The target is the T9SS type A sorting domain-containing protein from Aerophobetes bacterium.

Target sequence: MRADLKVGLPAVAPALESLIVYPNPFKAAAGHSYITFEALTKEVTIRIFTLSGELVRKVELPFQYSWNWDLKNEQGEDVARGIYLYLVTNEAGEMRRGKIAVL

Starting nanobody, numbered sequentially along the chain: EVQLVESGGGVVQPGGSLRLSCVASRILFRLSPMAWYRQTPGNQRDWLATIFDDGEQFYADSVKGRFTVSRDNAKNTVYLQMNSLRPEDTALYYCRDLLDDYWGQGTLVTVSS

Co-folded model of the target and the binder:
């Protein structure tokens, strides 16, 4: 469209149905450094949990097309290998959820 | 606002079975992942099982093979089928909505001879 007329980051997605989360599985041995949440809308909250329901990470992103999770918890510590649940919500009332394998 | 109500607890002999229910009333959870926990006095709540909106299930090793989590999304209900119950399963059992971080008030299970 006319995005080439403005310098900077791409506009946010119009809705969360295009959300993608990669790589999955995450493999440090394959050189992966981040898990990317891409095609975010405005005013997004991302929550990451262990399967046991412990909150690992929460971020609020007012206007950002993507966000990279560095595989650290709220205390800045590397997370353990395992399955993690993510929940992505926005102020428009949309929600997407999924699983991530960390190897 | 979500309110979770557990039921189905009671007194049972070792080797017996119980089926717990967790009914969510007035829910806006969009098929939130749901989990079961239990707690004995003086201890943290122990995670038992999680069930996703699509029915995928995960279990703690301590209950794998004996407990089964399931859900009926049309009824906003999650179940915990507990078989081959042992005295160490005596606890207060809770369900939890992971999206909104709500807990029920719990239902007591007592396994005694």
């Amino acid at each position: 469209m006319r995005a080439d007329l403005k310098v900077g980051l791409p506009a946010v997605a119009p809705a969360l149905e295009s959300l993608i989360v990669y790589p999955n599985p995450f493999k440090a041995a394959a050189g992966h450094s981040y898990i990317t949440f891409e095609a975010l809308t405005k005013e997004v909250t991302i929550r990451i949990f262990t399967l046991s329901g412990e909150l690992v990470r929460k971020v609020e992103l007012p206007f950002q097309y993507s966000w990279n999770w560095d595989l650290k918890n709220e205390q800045g510590e590397d997370v353990a290998r395992g399955i993690y649940l993510y929940l992505v919500t926005n102020e428009a009332g949309e929600m997407r959820r999924g699983k991530i394998a960390v190897l | 606002e979500v309110q979770l109500v557990e039921s189905g607890g009671g007194v049972v002999q070792p080797g017996g079975s119980l089926r717990l229910s967790c009914v969510a009333s007035r829910i806006l959870f969009r098929l939130s992942p749901m989990a079961w926990y239990r707690q004995t006095p003086g201890n943290q709540r122990d995670w038992l099982a999680t069930i996703f909106d699509d029915g995928e299930q995960f279990y703690a090793d301590s209950v794998k093979g004996r407990f089964t989590v399931s859900r009926d999304n049309a009824k906003n209900t999650v179940y915990l089928q507990m078989n081959s119950l042992r005295p160490e399963d005596t606890a207060l059992y809770y369900c939890r909505d992971l999206l909104d971080d709500y807990w029920g008030q719990g239902t007591l299970v007592t396994v005694s001879s």

Every structure and outcome here is computed, and none rests on a binding measurement.

## Round 1: position 96

Threonine in place of Arg96, in the nanobody's CDR3, is expected to reduce affinity. Arginine rests against the target's Gly53 and hydrogen bonds to its backbone. Threonine is probably too short to do the same, though the variant cannot be placed reliably enough to check.

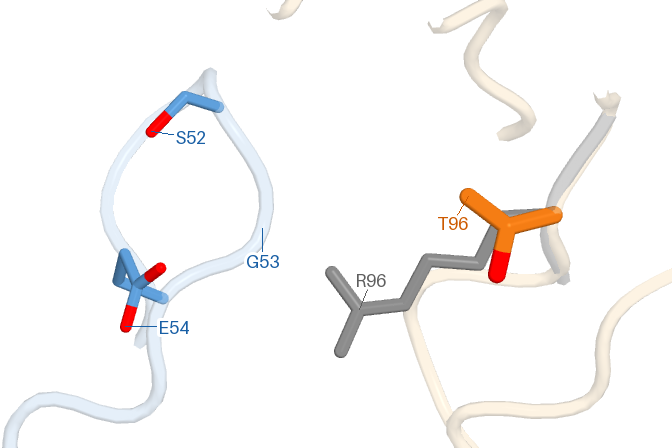
Thr96 in place of arginine, overlaid on the earlier pose near target Ser52, Gly53 and Glu54, with the old side chain gray, the new one orange and target residues blue. Dashes in these pictures mark polar contacts in a single prediction; the text goes by what most predictions agree on, which may be fewer bonds.

## Round 2: position 52

With valine in place of Phe52 in CDR2, the nanobody is predicted to bind better. Phenylalanine lies against the target's Leu85 and Arg97, while valine touches only Leu85. A gain despite less contact suggests that the ring is too bulky here. Val52 is carried forward.

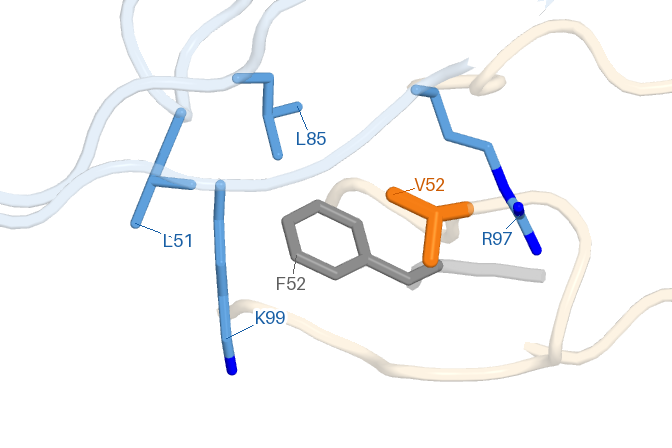
Val52 in place of phenylalanine, near target Leu85, Arg97 and Lys99.

## Round 3: position 99

Asparagine in place of Leu99 in CDR3 is expected to reduce affinity sharply. Leucine sits against the target's Arg47, Leu87 and Met95, and its backbone hydrogen bonds to Arg47. The variant yields no trustworthy pose, but a polar amide is plausibly a poor partner for this largely greasy patch.

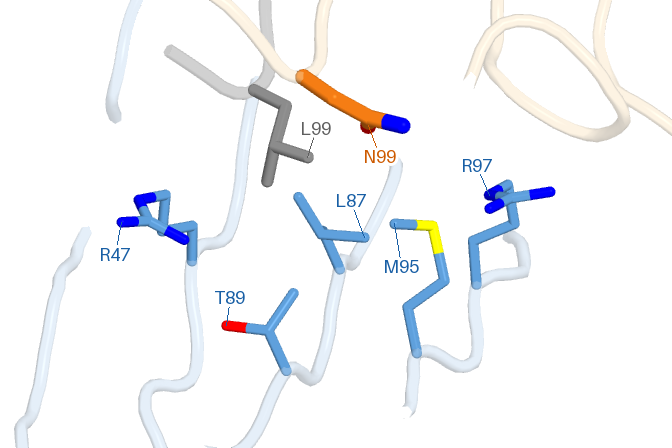
Asn99 in place of leucine, near target Arg47, Leu87 and Met95.

## Round 4: position 58

Tryptophan in place of Phe58 in CDR2 is expected to enhance affinity. Phenylalanine touches only the target's Leu51 in this design. Tryptophan keeps that contact, hydrogen bonds to the Leu51 backbone and reaches target Lys99, so its larger ring and NH donor probably both help.

Nearby, the nanobody's Pro33 gains contact with target Leu85 and its Val52 with target Arg97, while its Glu56 stops leaning on Lys99. Trp58 stays.

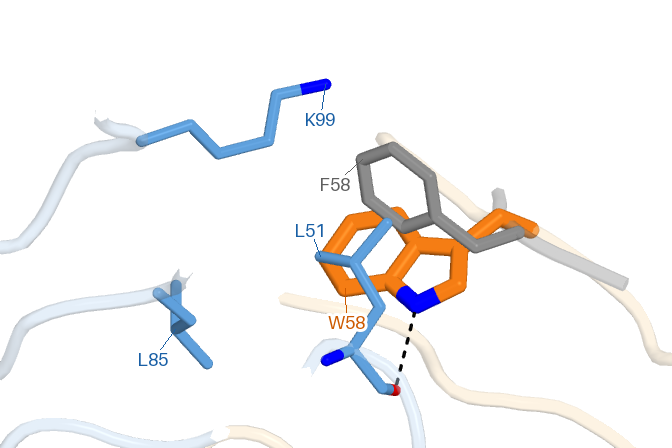
Trp58 in place of phenylalanine, near target Leu51, Leu85 and Lys99.

## Round 5: positions 33 and 99

Leucine in place of Pro33 in CDR1, together with phenylalanine in place of Leu99, gives a design predicted to bind much worse. The original residues both touch the target's Leu87, so enlarging both may crowd it. The variant's pose is uncertain, and neither substitution can be blamed alone.

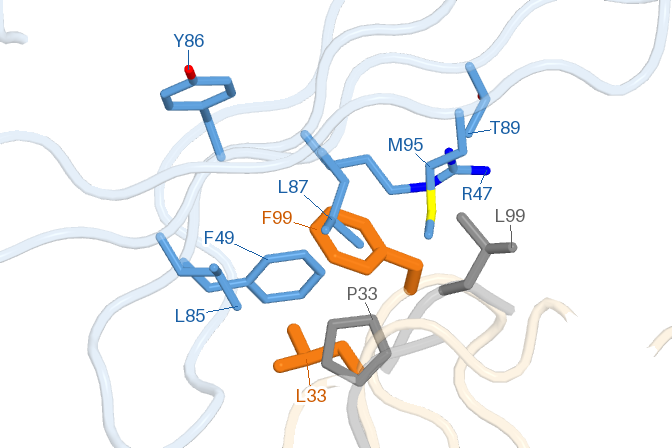
Leu33 and Phe99 in place of proline and leucine, overlaid on the earlier pose around target Leu85, Leu87 and Met95.

## Round 6: position 32

Proline in place of Ser32 in CDR1 is predicted to bind worse. Either residue only grazes the target's Met95, but the nanobody's Leu31 and Leu99 now lose their hold on that methionine, while its Phe29 picks up target Gly93. Proline's rigid backbone may reshape the loop.

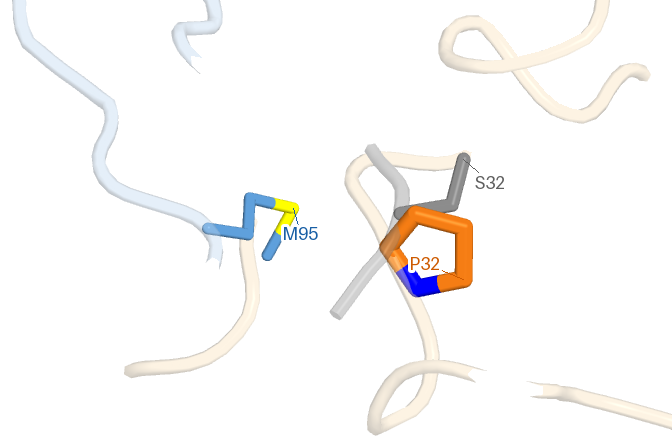
Pro32 in place of serine, beside target Met95.

## Round 7: position 98

Phenylalanine in place of Leu98 in CDR3 is expected to enhance affinity. Leucine reaches only the target's Gly53, whereas the ring spreads across Phe49, Leu51, Ser52, Gly53 and Leu85, apparently covering surface that was underused.

The nanobody's Tyr37, Glu56 and Trp58 also gain contacts, although the hydrogen bonds from its Trp58 and its Leu99 backbone disappear. Phe98 joins the best design so far.

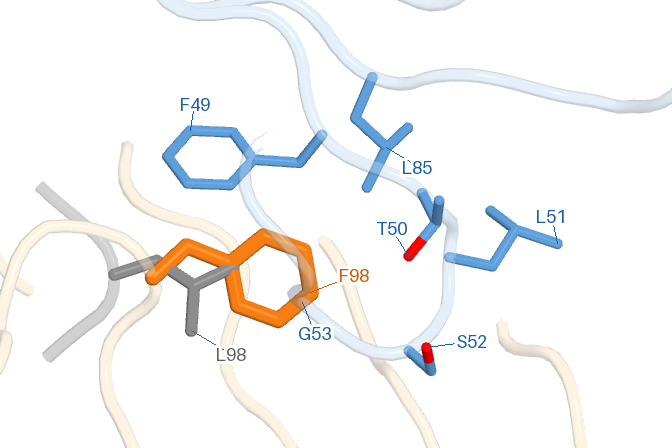
Phe98 in place of leucine, near target Phe49, Leu51, Ser52, Gly53 and Leu85.

## Round 8: position 33

Isoleucine in place of Pro33 leaves predicted affinity about the same. Both nonpolar side chains meet the target's Leu85, Leu87 and Arg97. The nanobody's Ser32 gains contact with target Met95 while its Tyr37 loses some with target Ser52, which looks like an even trade. Proline stays.

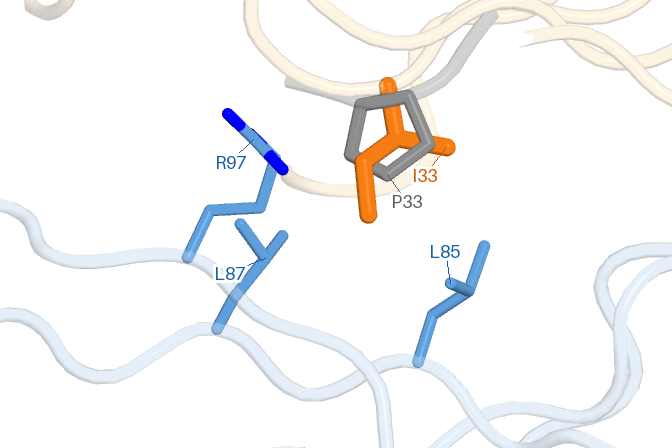
Ile33 in place of proline, near target Leu85, Leu87 and Arg97.

## Round 9: positions 52 and 53

With leucine in place of Val52 and glutamate in place of Asp53, the nanobody is predicted to bind better. Valine touches the target's Leu85 and Arg97, leucine only Arg97. Glutamate preserves aspartate's salt bridge to Arg97 without lying as closely against it, and the nanobody's Trp58 trades target Leu85 for Lys99.

The longer side chains may meet Arg97 more comfortably, but the contacts show no clear cause and the credit cannot be divided. Both substitutions are kept.

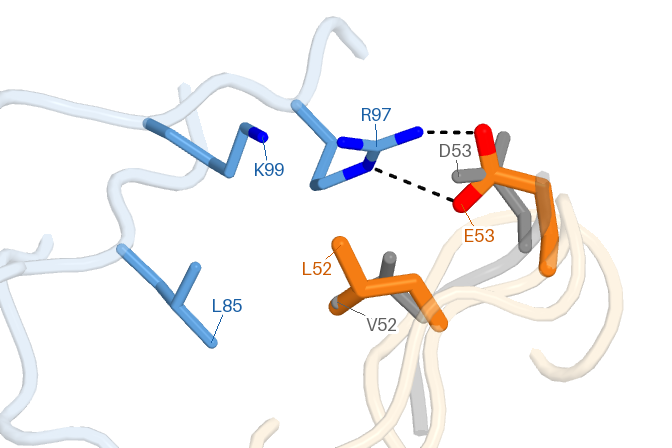
Leu52 and Glu53 in place of valine and aspartate, near target Leu85, Arg97 and Lys99.

## Round 10: position 33

Isoleucine in place of Pro33, now alongside Leu52 and Glu53, is expected to reduce affinity. Like proline, it touches the target's Leu85 and Leu87. The nanobody's Trp58 regains Leu85, but its Leu52 loses target Arg97. A substitution that was neutral earlier seems to fit less well beside the altered CDR2.

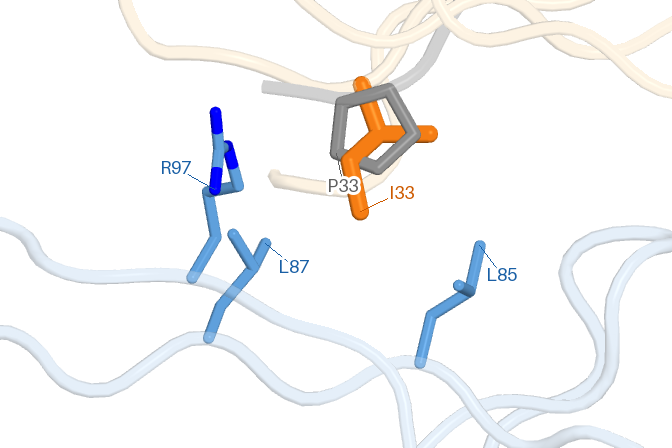
Ile33 in place of proline, with target Leu85, Leu87 and Arg97.

## Round 11: position 99

The design with isoleucine in place of Leu99 is predicted to bind worse. It keeps the target's Leu87 and Met95 but exchanges Arg47 for Thr89. Since the two side chains match in size and greasiness, shape probably matters here.

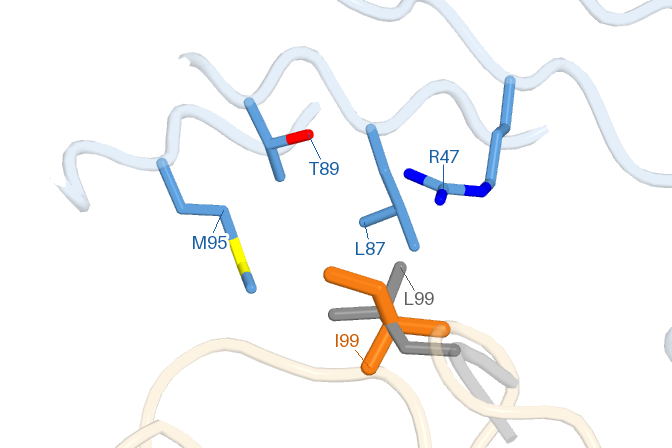
Ile99 in place of leucine, among target Arg47, Leu87, Thr89 and Met95.

## Round 12: positions 31 and 99

Histidine in place of Leu31 in CDR1, combined with phenylalanine in place of Leu99, is expected to reduce affinity greatly. Both leucines touch the target's Met95, and neither replacement does. His31 only brushes target Arg97, and Phe99 lies against Leu87 and Thr89, away from Arg47.

The nanobody's Leu52 also loses contact with Arg97, and its Asp54 loses a salt bridge there. Uncovering Met95 may be costly, but the two substitutions cannot be separated.

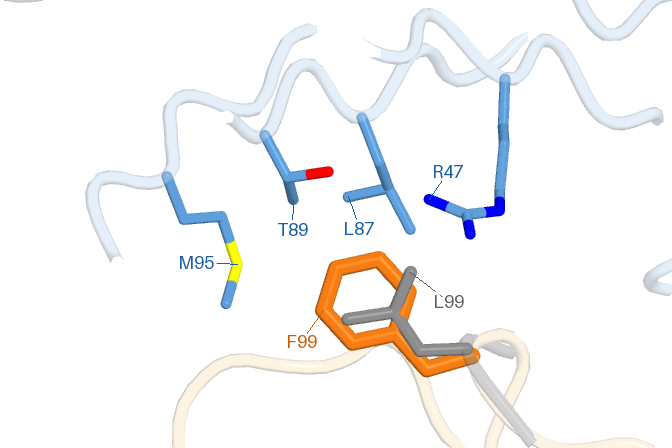
Phe99 in place of leucine, among target Arg47, Leu87, Thr89 and Met95.

## Round 13: position 32

Methionine in place of Ser32 is predicted to bind worse. It makes real contact with the target's Met95, which serine only skims, but the nanobody's Arg96 loses its hydrogen bond to target Gly53. Added bulk may shift the binder enough to cost more than it gains.

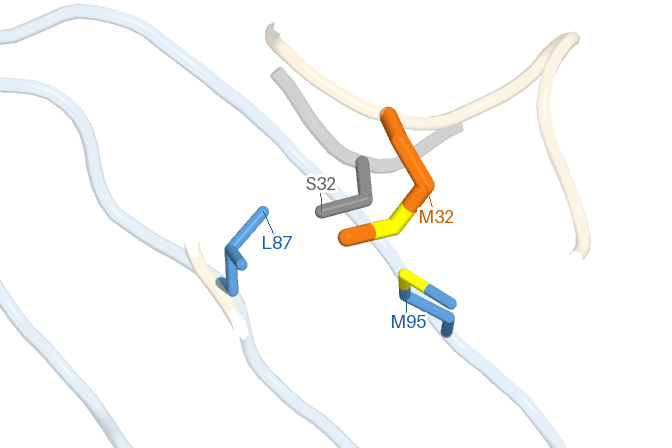
Met32 in place of serine, near target Leu87 and Met95.

## Round 14: position 53

Predicted affinity falls steeply with threonine in place of Glu53. Threonine touches and hydrogen bonds to the target's Arg97, but cannot form glutamate's salt bridge. The nanobody's Leu52 and Asp54 also let go of Arg97, and its Arg96 loses the bond to target Gly53. The charge may help hold this whole arrangement together.

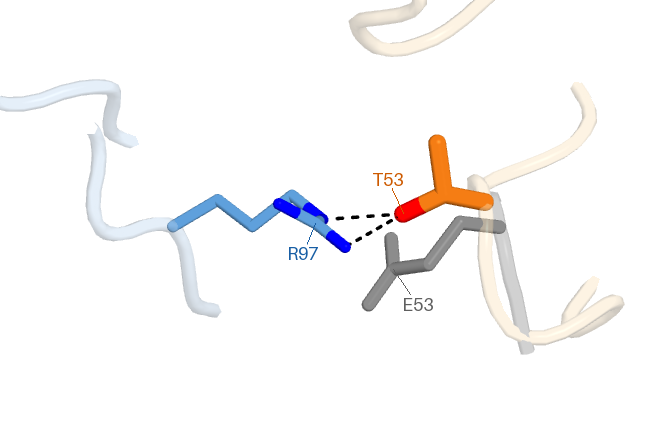
Thr53 in place of glutamate, facing target Arg97.

## Round 15: position 52

With phenylalanine in place of Leu52, the nanobody is predicted to bind far worse. The ring adds target Leu85 to leucine's Arg97 contact, and the nanobody's Glu53 and Glu56 gain interactions too.

However, its Leu31 loses target Met95, its Pro33 loses Leu85, and its Thr50 no longer hydrogen bonds to the target's Leu51 backbone. As in round 2, the ring seems too large for its neighbors.

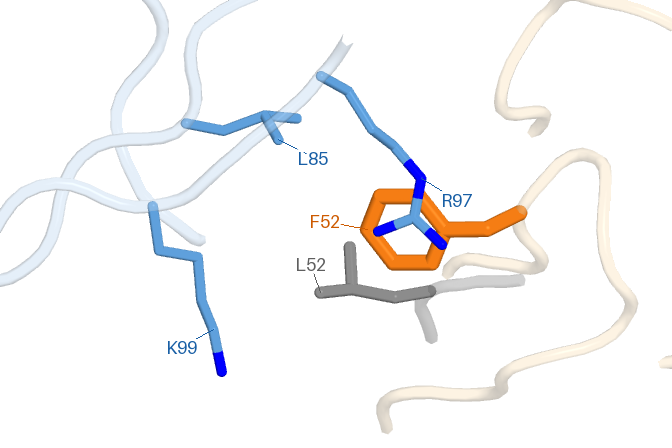
Phe52 in place of leucine, near target Leu85, Arg97 and Lys99.

## Round 16: position 53

Glutamine in place of Glu53 is expected to reduce affinity. It has nearly the same shape but no charge, and the salt bridge to the target's Arg97 dwindles to a faint contact. Together with the threonine result, this points to charge as what matters.

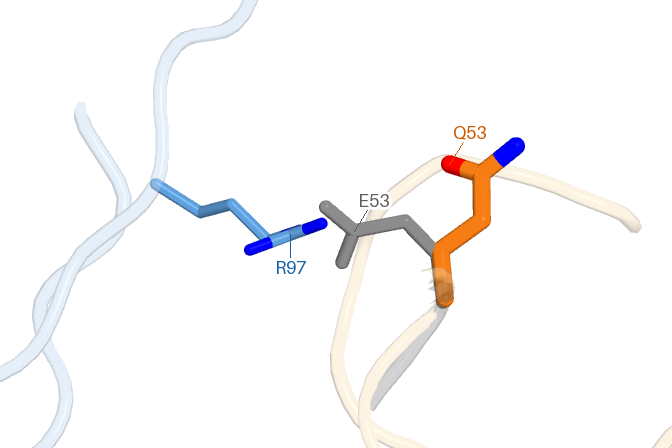
Gln53 in place of glutamate, facing target Arg97.

## What the predictions favor

The best design overall comes from round 9 and carries Leu52, Glu53, Trp58 and Phe98. It is predicted to bind far better than the starting nanobody, with a confidently modelled interface.

Final sequence: EVQLVESGGGVVQPGGSLRLSCVASRILFRLSPMAWYRQTPGNQRDWLATILEDGEQWYADSVKGRFTVSRDNAKNTVYLQMNSLRPEDTALYYCRDFLDDYWGQGTLVTVSS

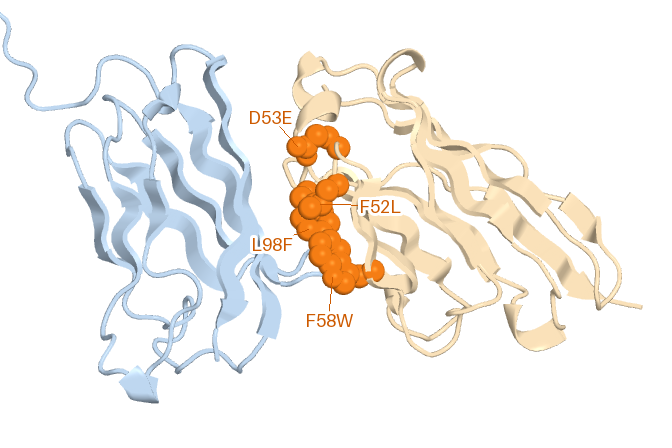
The final complex, with the target pale blue, the nanobody pale orange and side chains that differ from the start as orange spheres.

Around the target's loop from Leu51 to Gly53, the predictions favor large aromatics: the nanobody's Trp58 against Leu51 and Lys99, and its Phe98 against Phe49, Ser52 and Gly53. The nanobody's Tyr37, Thr50 and Arg96 hydrogen bond to that loop's backbone, with Trp47 resting alongside.

On the target's strands, they favor moderately sized nonpolar side chains. The nanobody's Pro33 covers Leu85 and Leu87, its Leu31 and Leu99 share Met95, and its Leu52 lies against Arg97. Acidic residues suit the basic edge, where the nanobody's Glu53 and Asp54 pair with target Arg97 and its Glu56 with Lys99.

The predictions argue against phenylalanine at nanobody position 52, a neutral residue at 53, proline or methionine at 32, threonine at 96, and asparagine or isoleucine at 99. Phenylalanine at 99 also fares poorly, though it appears only in paired substitutions.